Reshaping an antibody against a carrier domain protein

The starting design is an antibody Fv that sits across a short helix and its flanking loops on a carrier domain-containing protein from Actinomycetes. Every structure and binding outcome here is a computer prediction, with nothing measured in an assay.

The target: MSGIPDHRDEVLQQLTEYIRREIIREADAGGAVELTPDSPLLEWGILNSLNTVRLLAFLRDEWSAVVPPVHITGRHFRDLNSITDLVLSLPRS

The starting design: VH: QVQLQESGGDLVKPGGSLRLSCAASGFTFDEDAMNWVRQAPGKGLEWLSSISSLSLYINYADSVKGRFTISRDNAKNSLYLQMNSLRAEDTAVYYCAREDPEISEYGAMVYWGQGTLVTVSS VL: QSALTQPPSASGSPGQSVTISCTGTSSDFGDFGYVSWYQQHPGKAPKLMIYEVSKRPSGVPDRFSGSKSGNTASLTVSGLQAEDEADYFCSSLTDNLEWVFGGGTKLTVL

Folding the sequences together gives this model.
């Protein structure tokens, strides 16, 4: 049974909150980073090889959403919109 | 036409090191997940390691974790396997294999190289 | 440790059908439950024959078919021909994003 939220806006919102809290760690950085759904996470160094593993674990642990390695790509992980679209493309069981 | 060619297989003593290469052509290398798979003489296939696009995700089989390192250089269309602390049981033909999302959105090793032989012997 | 179980051998006469099984756990097959099958002739690299349980890549004859029921996947080779004599391996991506292979089945054409 998949725990992926049904609505795109909810998936996007929860991913954004996770990125702000757990990856960027805005509380440690002394304030909010401007983050929009099109902010280029890879180009800005927000996502990298070290912390993408944590994001994949979040998807798996919270939503039972397993991303196959063939879809762990620069295109899919470029920004919050792309990650949201990828998550919504995964089968619901 | 998609082609994968492994190289660097050799005879090595136990405890030694070896670096394998896989040259890719006929496709855009930077978007594909790549794998190393080995086959000991007369035995089955054993998956060793995967590396995703831009090296965003890397995984290893327990049998080689800590000894082998997968890497890729997208500018050179090349995949690598650095093998350290080699043991006799690492003797095998080593294949690189490419997944293709155009074929399977859930993964499958669609294209394979010819293999390169690694022999670990005193 | 996860491993897919295949019979070590199978055989049939030309024109017959042979089915090769591949059994694992739910974890071995992962969330999607997908399996792929590879053919390997002696001295050659493996060739993908079936992906996503039952789909064939371009160029693979329709006499090769795949199915899965529960935790047992099957490869059926119908209209058996001499060139079908080879080793056959099933494979899947586990929940831990590790590829696993079956031990292989040597198919002999009598």
């Amino acid at each position: 049974m998949s725990g992926i939220p049904d609505h795109r806006d909810e998936v996007l919102q929860q991913l954004t909150e996770y990125i702000r809290r757990e990856i960027i760690r805005e509380a440690d950085a002394g304030g909010a980073v401007e983050l929009t759904p099109d902010s280029p996470l890879l180009e800005w160094g927000i996502l990298n090889s070290l912390n993408t593993v944590r994001l994949l674990a979040f998807l798996r642990d919270e939503w039972s959403a397993v991303v196959p390695p063939v879809h762990i790509t620069g295109r899919h992980f470029r920004d919050l919109n792309s990650i949201t679209d990828l998550v919504l493309s995964l089968p619901r069981s | 036409q998609v082609q994968l060619q492994e190289s660097g297989g050799d005879l090595v003593k136990p405890g030694g090191s070896l670096r394998l290469s896989c040259a890719a052509s006929g496709f855009t290398f930077d978007e594909d997940a790549m794998n190393w798979v080995r086959q000991a003489p007369g035995k089955g296939l054993e998956w060793l390691s995967s590396i995703s696009s831009l090296s965003l995700y890397i995984n290893y089989a327990d049998s080689v974790k800590g000894r082998f390192t997968i890497s890729r250089d997208n500018a050179k269309n090349s995949l690598y396997l650095q093998m350290n602390s080699l043991r006799a049981e690492d003797t095998a033909v080593y294949y690189c294999a490419r997944e293709d999302p155009e074929i399977s959105e859930y993964g499958a090793m669609v294209y394979w190289g010819q293999g390169t032989l690694v022999t670990v012997s005193s | 440790q996860s491993a897919l179980t295949q019979p070590p051998s199978a055989s049939g006469s030309p024109g017959q059908s042979v089915t090769i099984s591949c059994t694992g756990t739910s974890s071995d097959f992962g969330d999607f439950g997908y399996v792929s099958w590879y053919q390997q002739h002696p001295g050659k690299a493996p060739k993908l024959m079936i992906y996503e349980v039952s789909k064939r890549p371009s160029g693979v004859p329709d006499r090769f078919s795949g199915s899965k029921s529960g935790n047992t996947a099957s490869l059926t080779v119908s209209g058996l021909q001499a060139e079908d004599e080879a080793d056959y391996f099933c494979s899947s991506l586990t929940d831990n994003l590790e590829w696993v292979f079956g031990g292989g089945t040597k198919l002999t054409v009598l």

Numbering runs sequentially along each chain. Binder residues are marked heavy or light, and unmarked residues are the target's.

In CDR-H2, heavy S52 and heavy S53 hydrogen bond to the backbone of I72, while heavy L56 and heavy Y57 rest against that residue. CDR-H3 covers V70 with heavy E99 and heavy P101, and reaches P91 with heavy Y106. Light F32 and light L93 meet P68, and the backbone of light D95 hydrogen bonds to R60. Each candidate adds one mutation to the working design, the best so far.

Predicted binding after heavy D100Y, in CDR-H3, remains comparable. The aspartate only grazes V70, and so does the much larger tyrosine. Heavy Y57 picks up V53 and heavy Y106 picks up P68, without evident benefit, so the starting design stays.

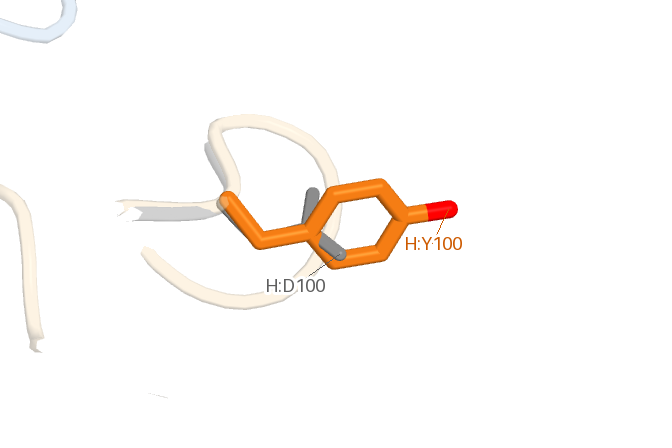
Heavy D100Y, with no target residue near enough to draw; close-ups show the old side chain in gray, the new in orange and target residues in blue. These views use one predicted model apiece and draw its polar contacts as dashes; a bond that most other predictions lack is treated as absent in the text.

The next candidate is heavy D100N, and the predicted outcome is no change. Asparagine has no lasting contact with the target, though heavy A33 gains V70 and heavy Y57 gains V53. Neither charge nor size seems to matter much here, and the aspartate stays.

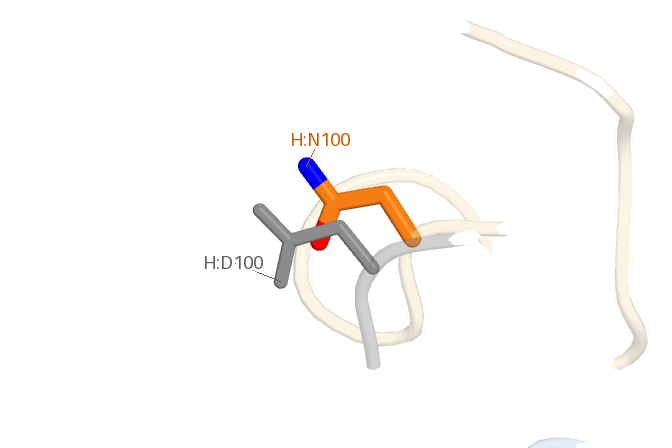
Heavy D100N, with no target residue near enough to draw.

When heavy S104I is introduced, the modelled complex is far tighter. Both serine and isoleucine merely brush V70, and the only gain is heavy Y106 against P68, so the contacts don't explain an effect this large. The branched, hydrophobic side chain may steady CDR-H3. This becomes the working design.

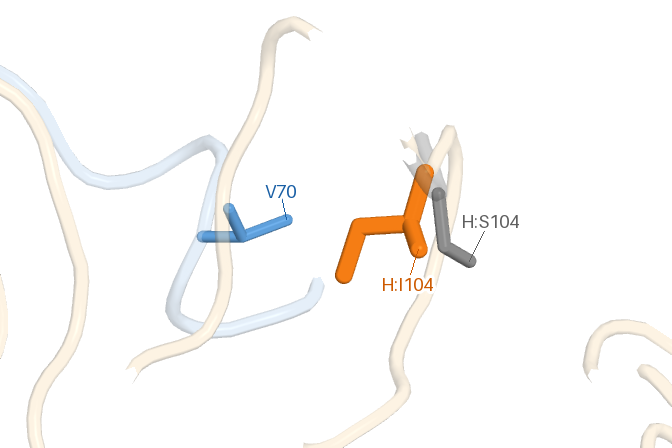
Heavy S104I beside target V70.

Predicted binding after heavy E99D deteriorates. Aspartate keeps the negative charge and the contact with V70, and light L93 settles against P68. No lost contact accounts for the decline, though a side chain one carbon shorter may fit this part of CDR-H3 less well. Glutamate stays.

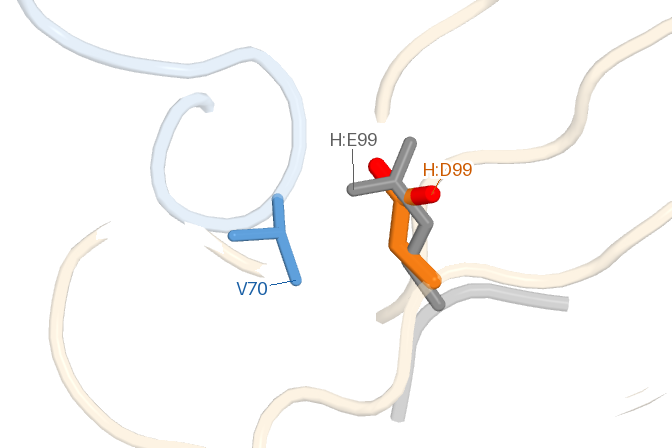
Heavy E99D beside target V70.

With heavy Y106M, the computed outcome is a decline. Tyrosine lies against P68, whereas methionine reaches both P68 and P91, and light L93 again meets P68. Touching more is evidently not enough. A flat ring probably suits proline better than a flexible chain does, and tyrosine is retained.

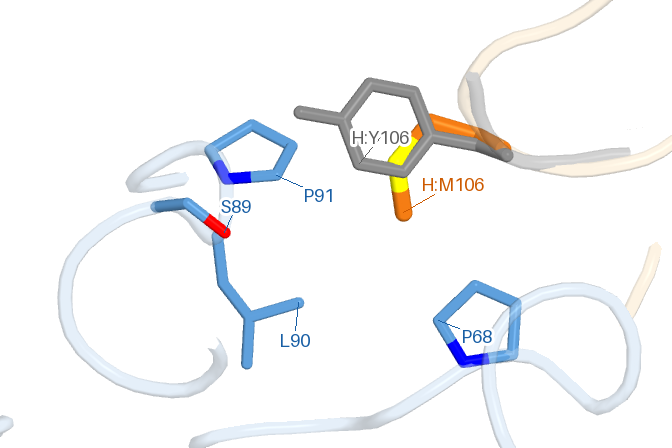
Heavy Y106M with target P68, S89, L90 and P91.

When heavy E99W is introduced, the complex is predicted to be far weaker. Glutamate sits against V70, but with tryptophan the antibody cannot be placed reliably, so there are no new contacts to read. The bulky ring system may simply not fit, and it is dropped.

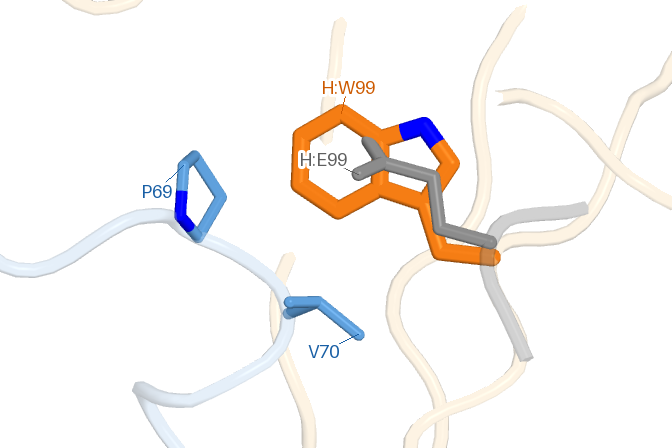
Heavy E99W with target P69 and V70.

Predicted binding after light D31L improves. This CDR-L1 aspartate only skims S93, the target's last residue, while leucine nestles against both S64 and S93. An uncharged side chain is cheaper to shield from water, which may let it lie closer to these loops. The mutation joins heavy S104I in the working design.

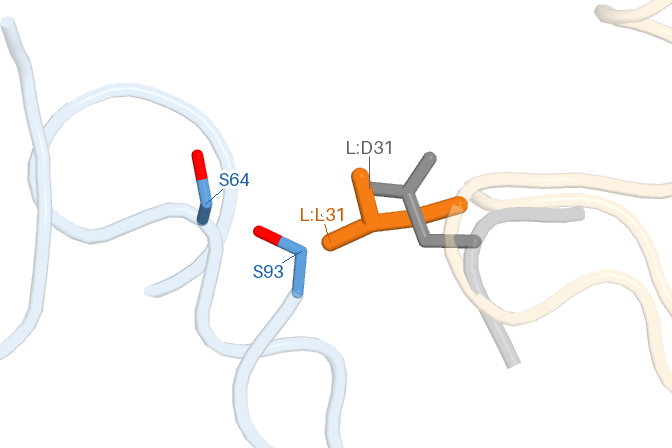
Light D31L with target S64 and S93.

Next comes light D95S, in CDR-L3, and the expected outcome is a decline. The aspartate now rests against V66, whereas serine makes only glancing contact with V66 and R60. Light L31 gains V66, but heavy Y106 loses P68. Both the fit of aspartate and its charge near an arginine may matter, and it stays.

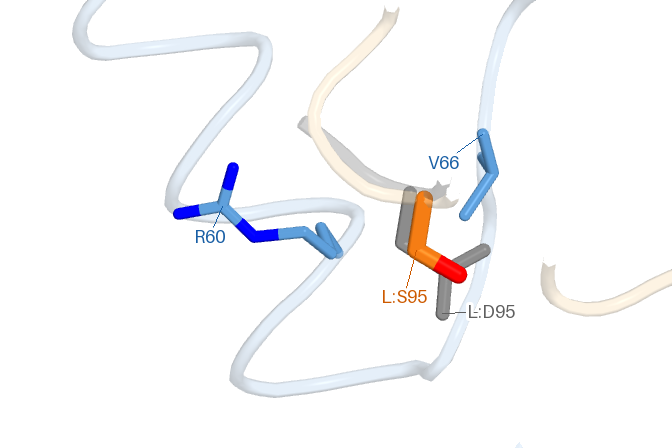
Light D95S with target R60 and V66.

When heavy L56I is introduced, the modelled complex is weaker. Leucine touches L42, I72 and T73. Isoleucine keeps the last two but trades L42 for T52, and heavy A33 loses V70. The isomers are equally large, so branching nearer the backbone is the likely problem. Leucine is kept.

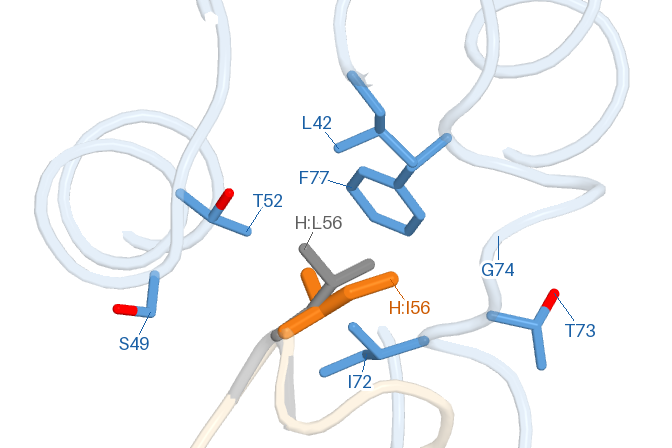
Heavy L56I with surrounding target residues, including L42, T52, I72 and T73.

Predicted binding after light F32Y improves. Phenylalanine lies against V66 and P91, and tyrosine keeps both while adding a hydrogen bond to the V66 backbone. Heavy Y106 also bonds to that backbone, light L31 reaches V66, and light Y34 meets P91. The added hydroxyl appears to anchor the ring to a loop with backbone groups available. The working design takes this mutation too.

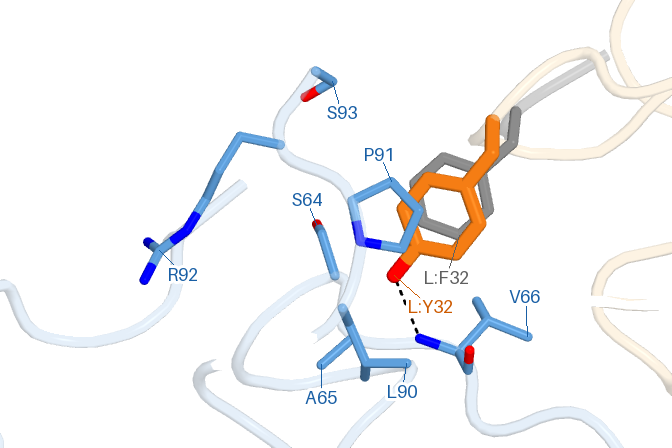
Light F32Y with nearby target residues, including V66 and P91.

For heavy L54K, the computed outcome is no change. This CDR-H2 leucine lightly touches L42 and G74, and lysine brushes only G74. Tolerating a switch from hydrophobic to charged suggests a position at the rim of the interface. Leucine remains.

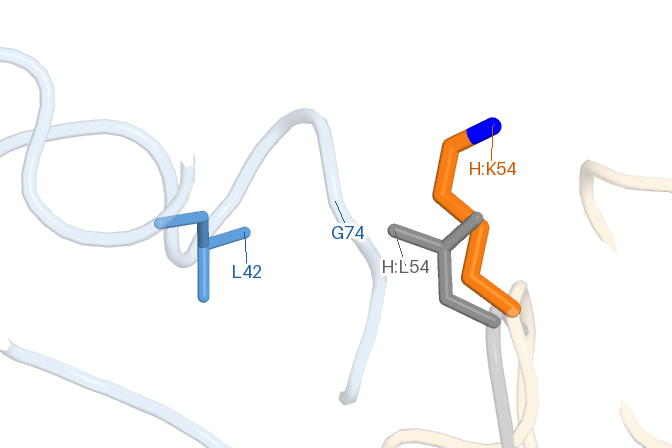
Heavy L54K with target L42 and G74.

When heavy E99A is introduced, the predicted complex is weaker. Alanine still touches V70, so again the contacts offer little explanation. With aspartate, alanine and tryptophan all falling short, the position seems to need something close to glutamate's length and shape, and glutamate stays.

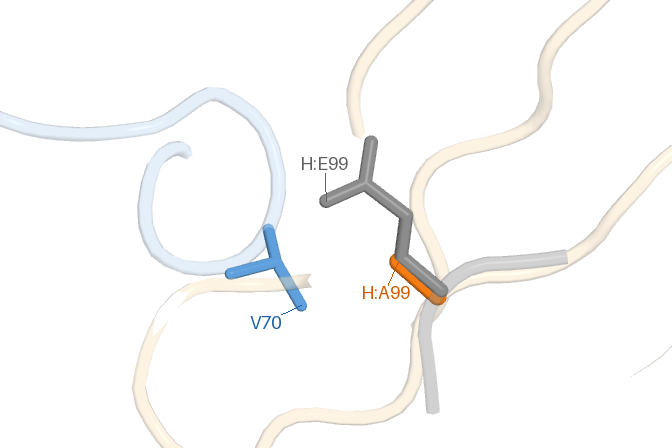
Heavy E99A beside target V70.

Predicted binding after heavy Y106F remains comparable. Phenylalanine gives up the hydrogen bond to the V66 backbone but still lies against P68. Taken with the methionine result, this suggests that the ring matters here and the hydroxyl is optional. The working design keeps tyrosine.

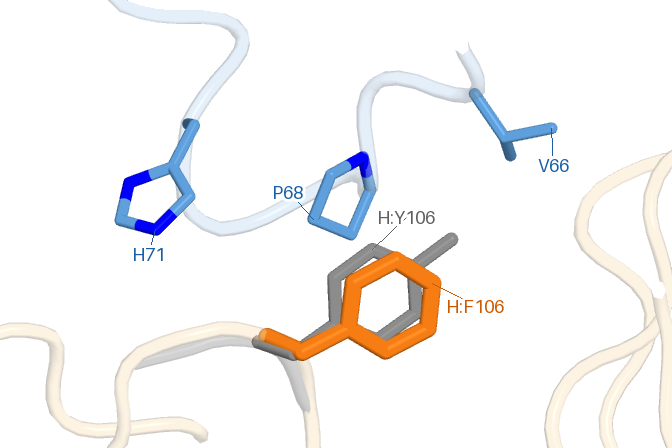
Heavy Y106F with target V66, P68 and H71.

The following candidate is light Y32T, and the modelled outcome is a decline. Threonine holds on to P91 but loses both the packing and the hydrogen bond at V66, while light Y34 loses P91. A new salt bridge from heavy E31 to R75 does not make up for it. The hydroxyl seems to need a long ring to carry it to V66, so tyrosine stays.

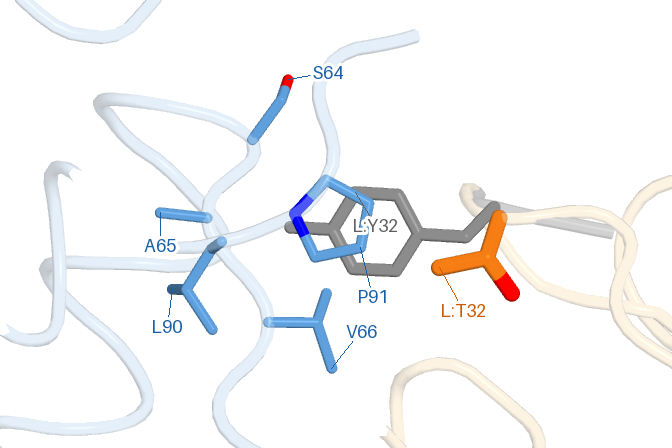
Light Y32T with nearby target residues, including V66 and P91.

When light L93P is introduced, the complex is expected to be weaker. Leucine sits against P68, but proline makes no dependable contact, and light Y34 loses P91. Proline has less reach and restricts the backbone, which may also distort CDR-L3. Leucine is retained.

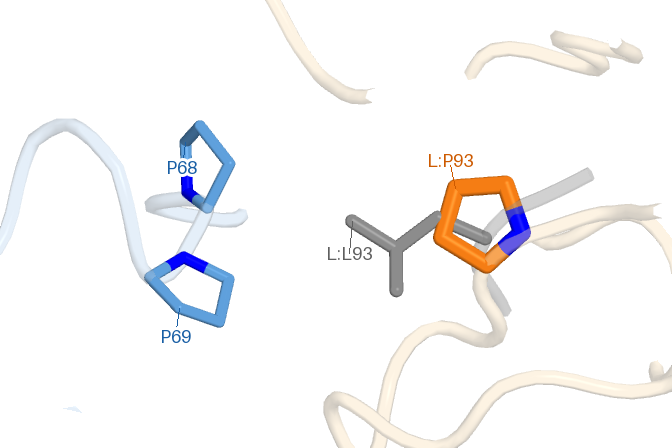
Light L93P with target P68 and P69.

Predicted binding after light D95F deteriorates sharply. Unlike aspartate, phenylalanine holds no contact with V66 or any other target residue. Light N96 loses its hydrogen bond to R60, light Y34 loses P91 and heavy L56 loses I72, while heavy L54 gains G74. Like serine, the ring removes the charge, and its bulk may also shift the whole antibody. It is not kept.

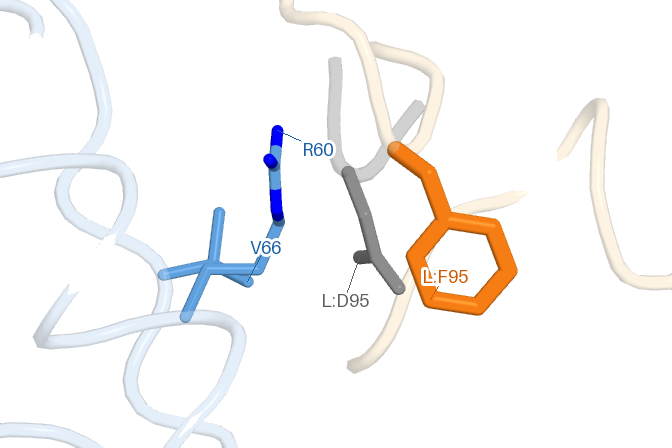
Light D95F with target R60 and V66.

The best design overall carries heavy S104I, light D31L and light F32Y. It is predicted to bind far better than the starting design, and its interface is modelled with confidence.

The final design: VH: QVQLQESGGDLVKPGGSLRLSCAASGFTFDEDAMNWVRQAPGKGLEWLSSISSLSLYINYADSVKGRFTISRDNAKNSLYLQMNSLRAEDTAVYYCAREDPEIIEYGAMVYWGQGTLVTVSS VL: QSALTQPPSASGSPGQSVTISCTGTSSDFGLYGYVSWYQQHPGKAPKLMIYEVSKRPSGVPDRFSGSKSGNTASLTVSGLQAEDEADYFCSSLTDNLEWVFGGGTKLTVL

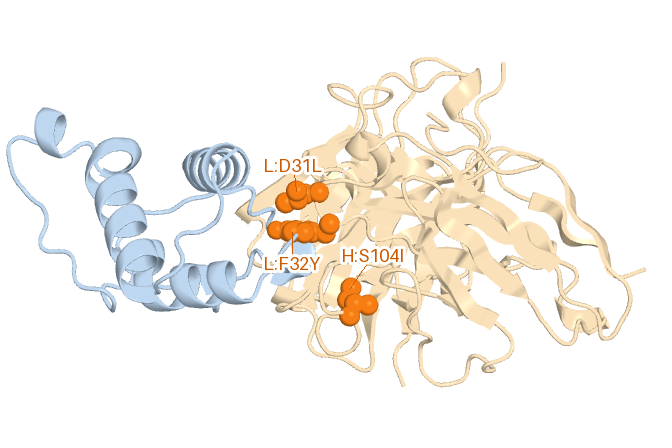
The final complex, with the target in pale blue, the binder in pale orange and the side chains that differ from the start as orange spheres.

For this target, the predictions favor a binder that covers the largely hydrophobic stretch from V66 to I72 and hydrogen bonds to its backbone. Around I72, that means heavy S52 for the backbone bond, heavy Y57 alongside it, and leucine at heavy 56 to reach L42. Near V70, they favor glutamate at heavy 99 and isoleucine at heavy 104, though the contacts explain neither preference well.

P68 is best met by an aromatic ring at heavy 106 and leucine at light 93. Toward S64, V66 and P91, the favored residues are leucine at light 31 and tyrosine at light 32, with aspartate at light 95 beside the light N96 bond to R60. Heavy 54 and heavy 100 tolerate the substitutions tried.

The predictions argue most strongly against bulky rings at heavy 99 and light 95. They also disfavor shortening those side chains or light Y32, and placing isoleucine at heavy 56, methionine at heavy 106 or proline at light 93.